The target is a lasso peptide biosynthesis PqqD family chaperone from Gammaproteobacteria, or possibly one domain of it.

Target sequence: MSELTLDCKLRRKPDQIFTDMDGDTVMMVPETGNYFGISGTGSRIWELLEAPQSITDIVEQICNEYEVTEQQCQQDTLSFCQSLVDNQLVDIQS

Starting minibinder: MKKLIIILIAIIAYEFLKNAPEPDEEYKPDPNKPILIPIEPDNKEAIRFMRSFYRRVYEKYIKPALEQ

Predicted starting complex, target first:
């Protein structure tokens, strides 16, 4: 299990099937057969990860778009991205 | 292709909810927090989320088609 740092770059795994409704996302993971809901700022993070993004870059984007402190955003984004990695939804880029 | 993905996910939501217990609360996430929800039969938050999501898909895509 990889522990993320702010410098890690992440990207969505290819071939994910998902759709969104009013800022909420449902997705299917073909590799594991699991389904996930994504909500809140998580849907925006999921969008950003179409391309490789560092956690630092994600935090900057979310802080510019939402009413959150940098400290809250950083803690929440790290925890969320760790969950994405742990559930095999994203890849860590080298 | 977008409508096919929506239909597929609606079918998945329907099948998930078919055997799910009645939800005790509405889905009300903090919009300023990132939330990931494993869609599992024993996860009450997953049930709340999927009912809310399916209702919105139904109102936006299914109900208008039936009323034509």
């Amino acid at each position: 299990m990889s522990e993320l740092t702010l410098d890690c770059k992440l990207r969505r795994k290819p071939d994910q099937i998902f759709t969104d409704m009013d800022g909420d996302t449902v997705m299917m993971v073909p590799e594991t057969g699991n389904y996930f809901g994504i909500s809140g700022t998580g849907s925006r993070i999921w969008e950003l990860l179409e391309a490789p993004q560092s956690i630092t870059d994600i935090v900057e984007q979310i802080c510019n778009e939402y009413e959150v402190t940098e400290q809250q955003c950083q803690q929440d984004t790290l925890s969320f991205c760790q969950s994405l990695v742990d559930n095999q939804l994203v890849d860590i880029q080298s | 292709m977008k409508k096919l993905i929506i239909i597929l996910i609606a079918i998945i939501a329907y099948e998930f909810l078919k055997n799910a217990p009645e939800p005790d609360e509405e889905y009300k996430p903090d919009p300023n927090k990132p939330i990931l929800i494993p869609i599992e039969p024993d996860n009450k938050e997953a049930i709340r989320f999927m009912r809310s999501f399916y209702r919105r898909v139904y109102e936006k895509y299914i109900k208008p088609a039936l009323e034509q």

All structures and binding outcomes here are computed predictions, not measurements.

## Candidate 1

Q: Is the binder with p.Asp30Leu + p.Phe49Thr predicted to outperform the starting design?

A: No, it falls far short, with no reliable pose. The binder's loop residue Asp30 only grazes target Gly40, whereas Phe49, in its second helix, rests on target Asp24, Val26 and Gly37. Losing that ring is the likelier cause, though the edits are not separated.

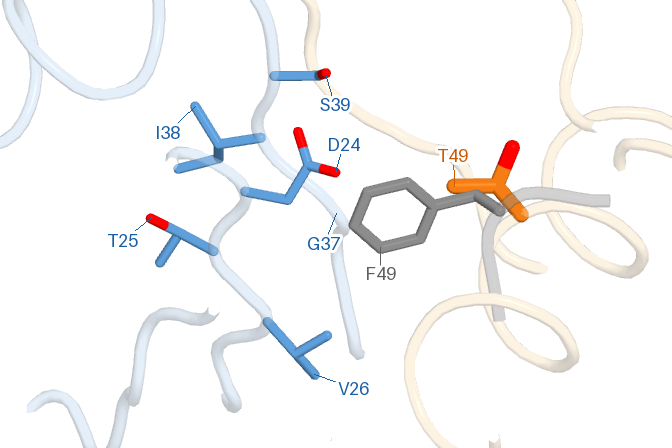
p.Phe49Thr near target Asp24, Val26 and Gly37, overlaid on the earlier pose, with the old side chain gray, the new orange and target residues blue. Each close-up shows one of several predicted models, with close polar atoms joined by dashes; the description keeps to bonds found in a majority of the models.

## Candidate 2

Q: Does p.Tyr27Lys + p.Ile35Leu + p.Arg56Ile sacrifice predicted binding strength?

A: Yes, a great deal. The binder's loop loses the hydrogen bond from Tyr27 to target Ser39. Its strand keeps a backbone bond to that serine through Leu35, but loses the packing there. In the second helix, Ile56 cannot reproduce arginine's salt bridge to target Asp24 or its hydrogen bond to the Met21 backbone.

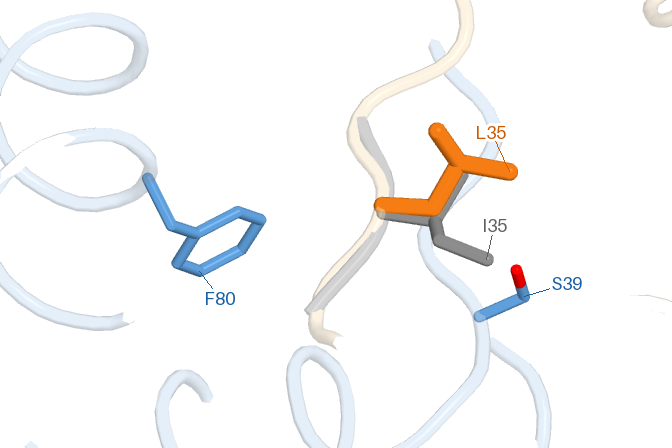
p.Ile35Leu beside target Ser39 and Phe80.

## Candidate 3

Q: Is p.Ile9Tyr + p.Ile35Leu a predicted gain, a loss or neutral?

A: Neutral, so the starting design stays. In the binder's first helix, Ile9 touches target Phe18, Thr19 and Val26. Tyrosine also reaches Ile17, Met27 and Tyr35, and hydrogen-bonds to the backbones of Ile17 and Met28. Meanwhile, binder Leu35 and Tyr27 stop packing against target Ser39, so gains and losses may cancel.

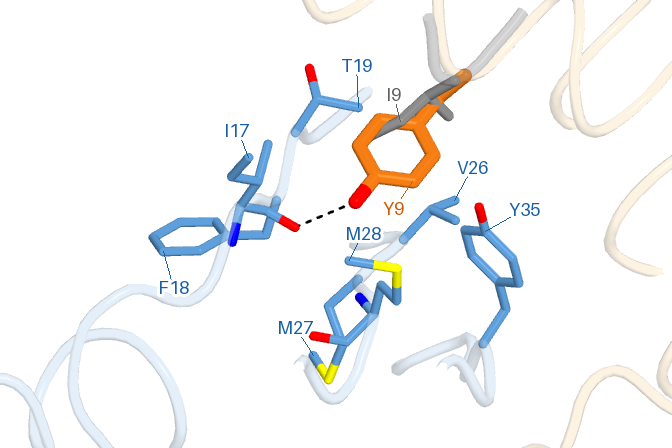
p.Ile9Tyr among target Ile17, Phe18, Val26, Met28 and Tyr35.

## Candidate 4

Q: How would predicted binding shift with p.Ile9Thr + p.Ile37Gln?

A: It would weaken sharply, leaving no dependable pose. Binder Ile9 sits on a largely hydrophobic patch, and Ile37 in the strand lies over target Gly37, bonding to its backbone. Both sites plausibly prefer nonpolar side chains to these polar replacements.

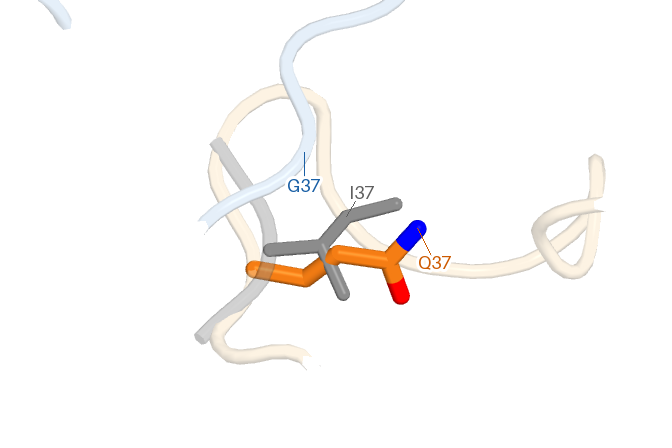
p.Ile37Gln beside target Gly37.

## Candidate 5

Q: Does p.Leu36Asp + p.Ile39Tyr retain less predicted affinity than the best design so far?

A: Yes, far less, and its placement is uncertain. The binder's strand residue Leu36 fills a pocket formed by target Phe36, Ile38, Phe80, Ser83, Leu84 and Leu89, where burying a charge should be costly. Tyrosine also adds bulk just past the strand, where binder Ile39 meets target Tyr35 and Phe36.

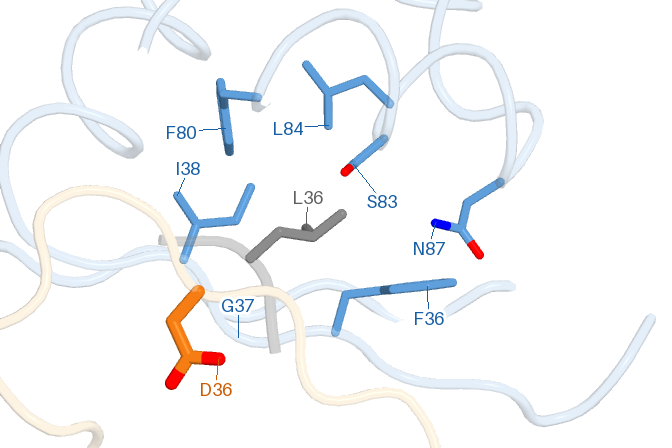
p.Leu36Asp among target Phe36, Ile38, Phe80 and Leu84.

## Candidate 6

Q: If p.Ile12Trp + p.Pro34Asn + p.Arg56His were the only difference, would predicted binding remain the same?

A: No, it would drop steeply. Binder Trp12, in the first helix, touches target Tyr35 as isoleucine does. In the strand, Pro34 nestles against target Ile45, Asp76 and Phe80, while asparagine adds hydrogen bonds but leaves Ile45. Binder His56 loses the bridge to target Asp24, and Lys33 loses its bridge to target Asp76. The new bonds apparently do not compensate.

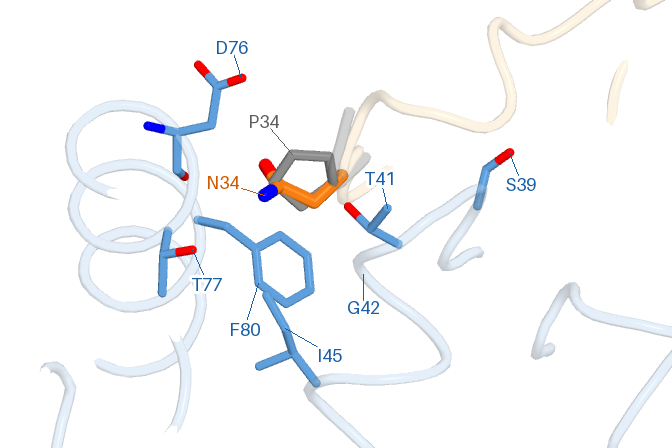
p.Pro34Asn near target Thr41, Ile45, Asp76 and Phe80.

## Candidate 7

Q: Is p.Pro34Thr + p.Phe49Glu expected to outperform the best design so far?

A: No, it does much worse and finds no convincing pose. Threonine removes the binder's rigid proline beside target Phe80. Glutamate replaces the ring over target Val26 and could be repelled by target Asp24. Either edit might be responsible.

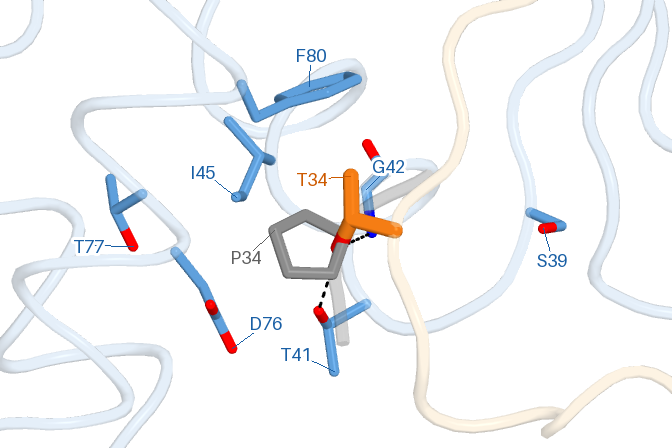
p.Pro34Thr near target Ile45, Asp76 and Phe80.

## Candidate 8

Q: Does p.Ile9Gln + p.Ile39Leu cost predicted binding strength?

A: Yes, heavily. Binder Gln9 hydrogen-bonds to target Thr19 but loses touch with Phe18. Binder Leu39 keeps isoleucine's contacts and adds target Gly37. A polar group on the hydrophobic patch is a plausible culprit, though leucine's different shape may also matter.

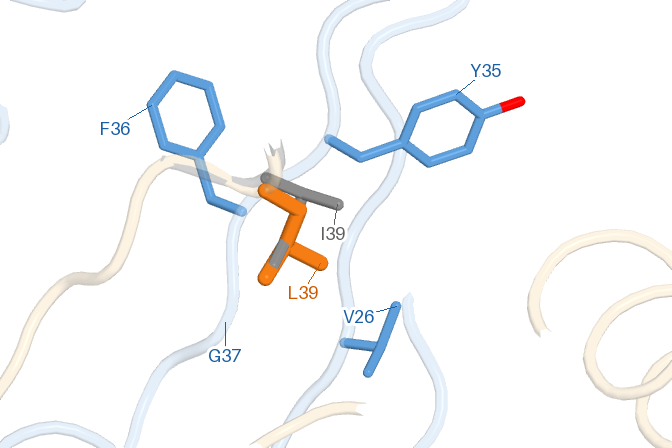
p.Ile39Leu beside target Tyr35, Phe36 and Gly37.

## Candidate 9

Q: Is p.Ile12Tyr + p.Lys33Trp + p.Arg56Asn a gain, a loss or neutral for modelled binding?

A: A loss. Binder Tyr12 still touches target Tyr35. In the binder's loop, Trp33 keeps the backbone bond to target Thr41 but forfeits lysine's salt bridge to Asp76, while binder Asn56 hardly reaches the target. A new bridge from binder Lys60 to target Asp22 seems insufficient to replace the lost charge pairs.

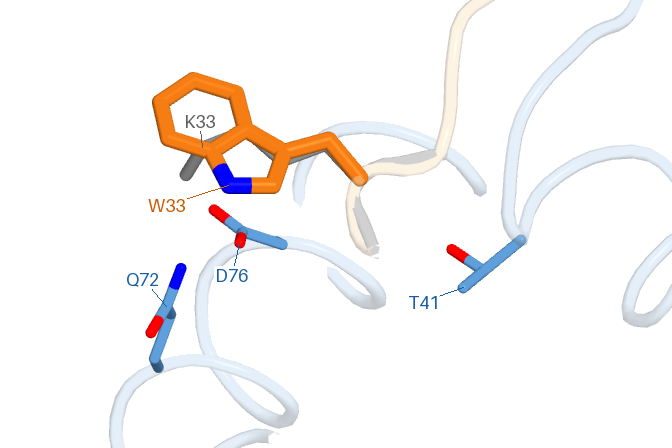
p.Lys33Trp near target Thr41, Gln72 and Asp76.

## Candidate 10

Q: How would modelled binding shift with p.Ile37Phe + p.Phe49Leu?

A: It would weaken greatly. Binder Phe37 keeps its hold on target Gly37 and adds Ile38, while binder Leu49 no longer reaches Gly37. Binder Tyr27 and Ile35 also stop packing on target Serine 39. Moving the ring from helix to strand may disturb the fit over this area.

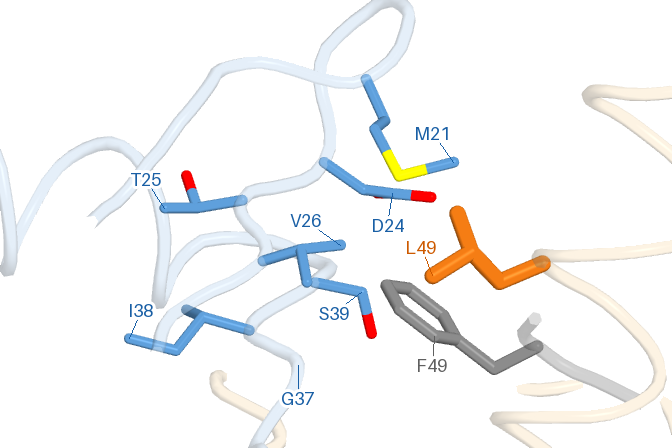
p.Phe49Leu near target Asp24, Val26 and Gly37.

## Candidate 11

Q: Does p.Leu8Phe + p.Ile9Phe + p.Ile37Leu retain less predicted affinity than the best design so far?

A: No, it holds more, and all three edits are carried forward. Binder Phe9 keeps isoleucine's partners and adds target Ile17, Met27, Met28 and Tyr35. Neighbouring Phe8 only brushes the target, and binder Leu37 preserves the contacts with target Gly37. Fuller hydrophobic coverage at position 9 is a plausible explanation, but the edit is not isolated, and tyrosine there brought no net gain in candidate 3.

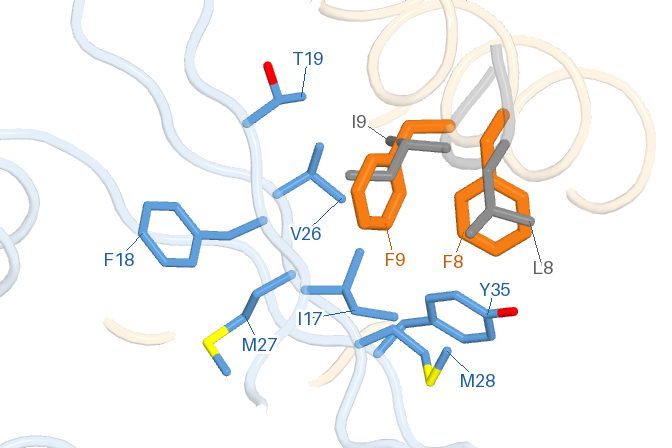
p.Ile9Phe and p.Leu8Phe near target Ile17, Phe18, Met28 and Tyr35.

## Candidate 12

Q: With p.Ile35Thr + p.Ile39Pro added to the best design so far, would predicted binding remain the same?

A: No, it would fall markedly. Binder Thr35 still bonds to the backbone of target Ser39 but no longer packs against it. Binder Pro39, lacking an amide hydrogen, loses the backbone bond to target Tyr35, along with the contact with Phe36. This probably frays the strand pairing.

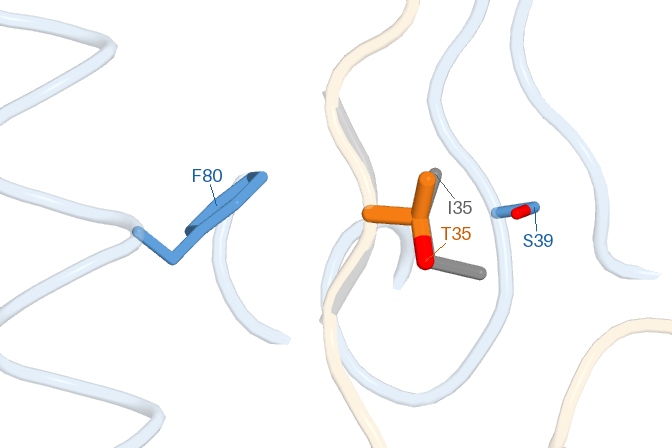
p.Ile35Thr beside target Ser39 and Phe80.

## Candidate 13

Q: Is p.Pro34Ser + p.Ile39Thr predicted to outperform the best design so far?

A: No, it underperforms badly. Binder Ser34 adds hydrogen bonds to target Thr41, Gly42 and Asp76, and binder Thr39 adds one to target Tyr35. However, binder Lys33 loses its salt bridge and Phe9 leaves target Tyr35. Polar bonds seem a poor exchange for nonpolar side chains at the strand's ends.

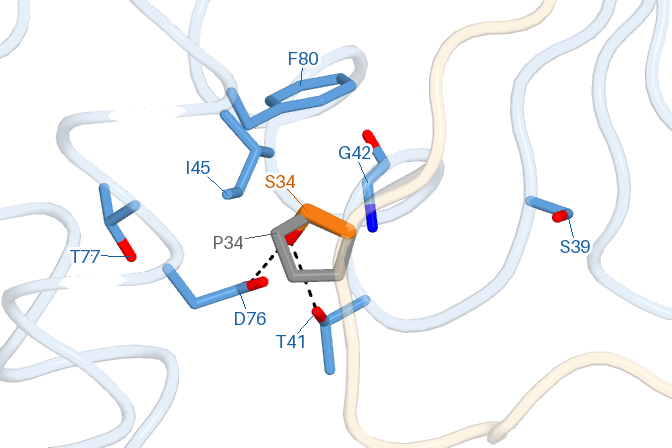
p.Pro34Ser near target Thr41, Gly42, Asp76 and Phe80.

## Candidate 14

Q: Does p.Leu37His + p.Ile39Phe + p.Arg56Glu sacrifice computed binding strength?

A: Yes, it does. Binder His37 gains a hydrogen bond to target Ser39, and binder Phe39 additionally reaches target Gly37, with backbone pairing intact. But binder Glu56 abandons the bridge to target Asp24 and puts a negative charge near Asp22, so repulsion probably contributes.

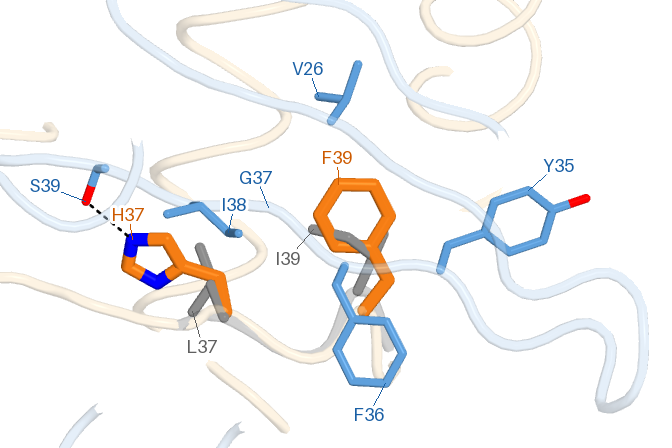
p.Ile39Phe and p.Leu37His near target Tyr35, Phe36, Gly37 and Ser39.

## Candidate 15

Q: Is p.Ile6Leu + p.Lys33Asp + p.Phe49Val a predicted gain, a loss or neutral?

A: A large loss. In the binder's first helix, Leu6 extends from target Thr19 to Met21. Binder Asp33, though, turns the bridge with target Asp76 into a meeting of like charges, and binder Val49 has none of phenylalanine's steady contacts. These two are the likelier causes.

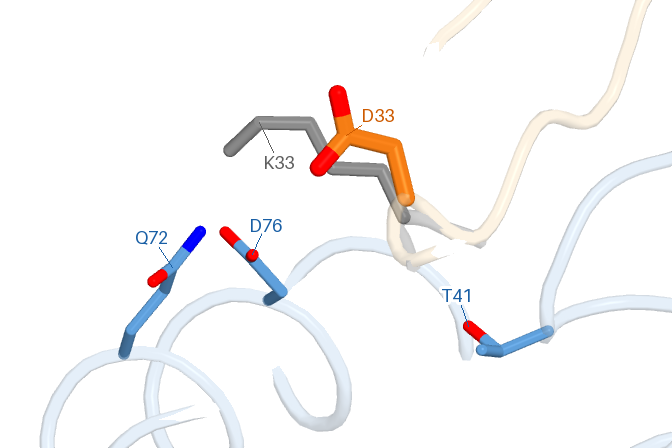
p.Lys33Asp near target Thr41, Gln72 and Asp76.

## Candidate 16

Q: How would predicted binding shift with p.Ile6Leu + p.Pro38Leu?

A: It would strengthen, and both edits are carried forward. Binder Leu6 again adds target Met21. In the binder's strand, Leu38 reaches target Asn34 as well as the Phe36 that proline touches. Binder Lys2 also gains a salt bridge and a backbone hydrogen bond with target Asp20. Broader packing may explain the gain, but neither edit is tested alone.

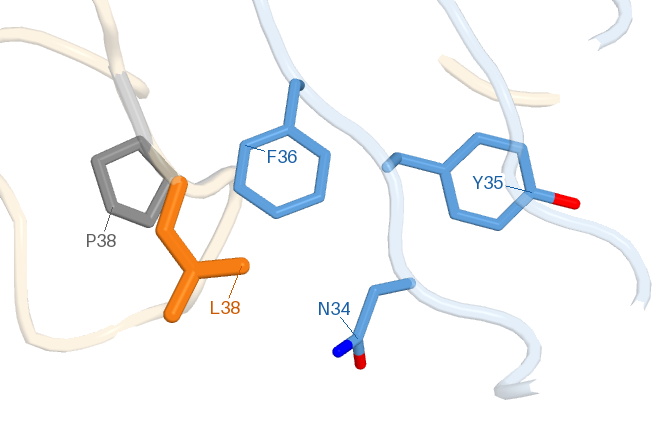
p.Pro38Leu beside target Asn34, Tyr35 and Phe36.

## Candidate 17

Q: Does p.Leu6Val + p.Leu38Met + p.Arg56Pro retain less modelled affinity than the best design so far?

A: Yes, it retains less. Binder Val6 loses target Met21 and binder Met38 loses target Asn34, undoing the reach of both leucines. Binder Pro56 gives up arginine's salt bridges, now to both target Asp22 and Asp24, and may distort its helix.

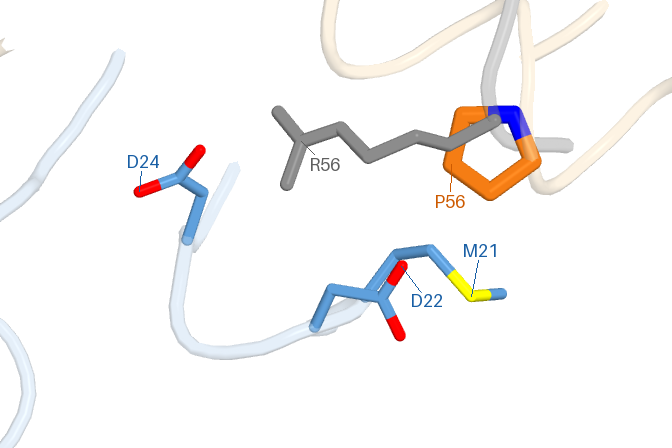
p.Arg56Pro near target Met21, Asp22 and Asp24.

## Candidate 18

Q: If p.Phe53Gly + p.Lys60Leu were the only difference, would computed binding remain the same?

A: No, it would decrease. In the binder's second helix, Phe53 covers target Met21 and Val26, whereas glycine scarcely touches Met21. Binder Leu60 also loses lysine's contact with that methionine. Uncovering this hydrophobic spot is the probable cost.

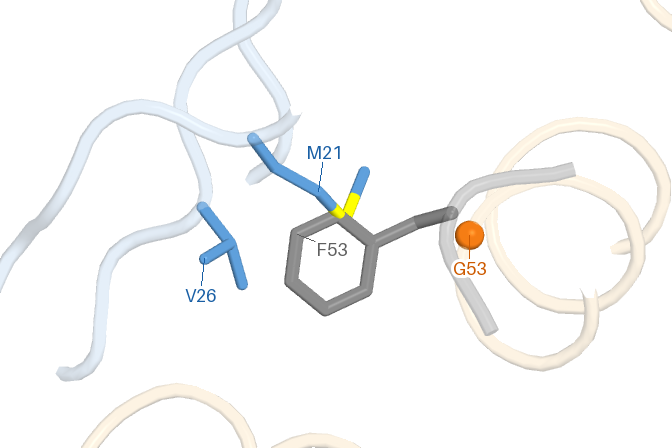
p.Phe53Gly beside target Met21 and Val26.

## Candidate 19

Q: Is p.Leu6His + p.Leu36Arg + p.Leu37Ile expected to outperform the best design so far?

A: No, it falls well behind. Binder His6 adds hydrogen bonds to target Thr19 and Asp20, while binder Ile37 keeps only its backbone bond to target Gly37. Binder Arg36 bonds to target Ser83 but loses Ile38, Leu84 and Leu89. As with aspartate, a charge appears ill suited to this pocket.

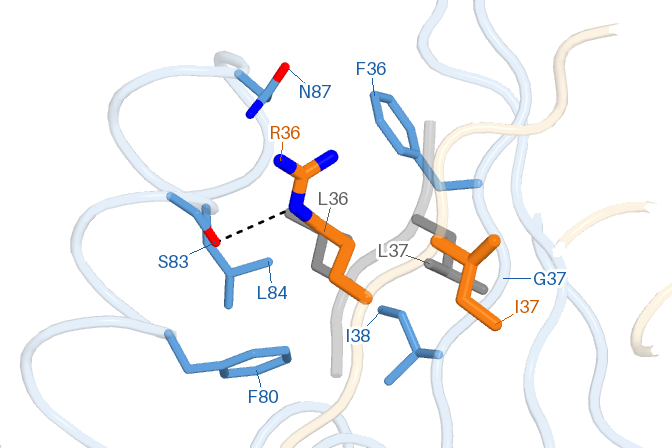
p.Leu36Arg and p.Leu37Ile near target Phe36, Gly37, Phe80 and Ser83.

## What the predictions favor

The best design overall is candidate 16, carrying p.Ile6Leu + p.Leu8Phe + p.Ile9Phe + p.Ile37Leu + p.Pro38Leu. It is predicted to bind far better than the start, with a confidently modelled interface.

Final sequence: MKKLILIFFAIIAYEFLKNAPEPDEEYKPDPNKPILLLIEPDNKEAIRFMRSFYRRVYEKYIKPALEQ

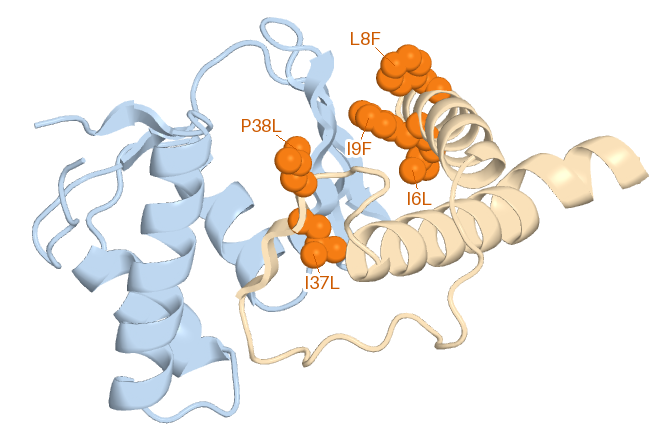
The final complex, with the target pale blue, the binder pale orange and side chains that differ from the start as orange spheres.

Because edits always come in groups, preferences at single positions are inferences. The predictions favor a binder strand that pairs its backbone with target Tyr35, Gly37 and Ser39. It carries Leu36 in the hydrophobic pocket around target Phe80, with nonpolar side chains alongside: Pro34, Ile35, Leu37, Leu38 and Ile39.

On the binder's helices, they favor Phe9 across the patch around target Phe18 and Tyr35, Leu6 reaching target Met21, and the rings of Phe49 and Phe53 over target Val26. Positive charges belong opposite the target's acids, with binder Lys33 facing Asp76 and binder Arg56 facing Asp22 and Asp24.

They disfavor charge at binder position 36, acids at 33 or 56, proline at 39, and smaller side chains at 49 or 53. They also weigh against trading nonpolar packing at 9, 34 or 39 for extra hydrogen bonds.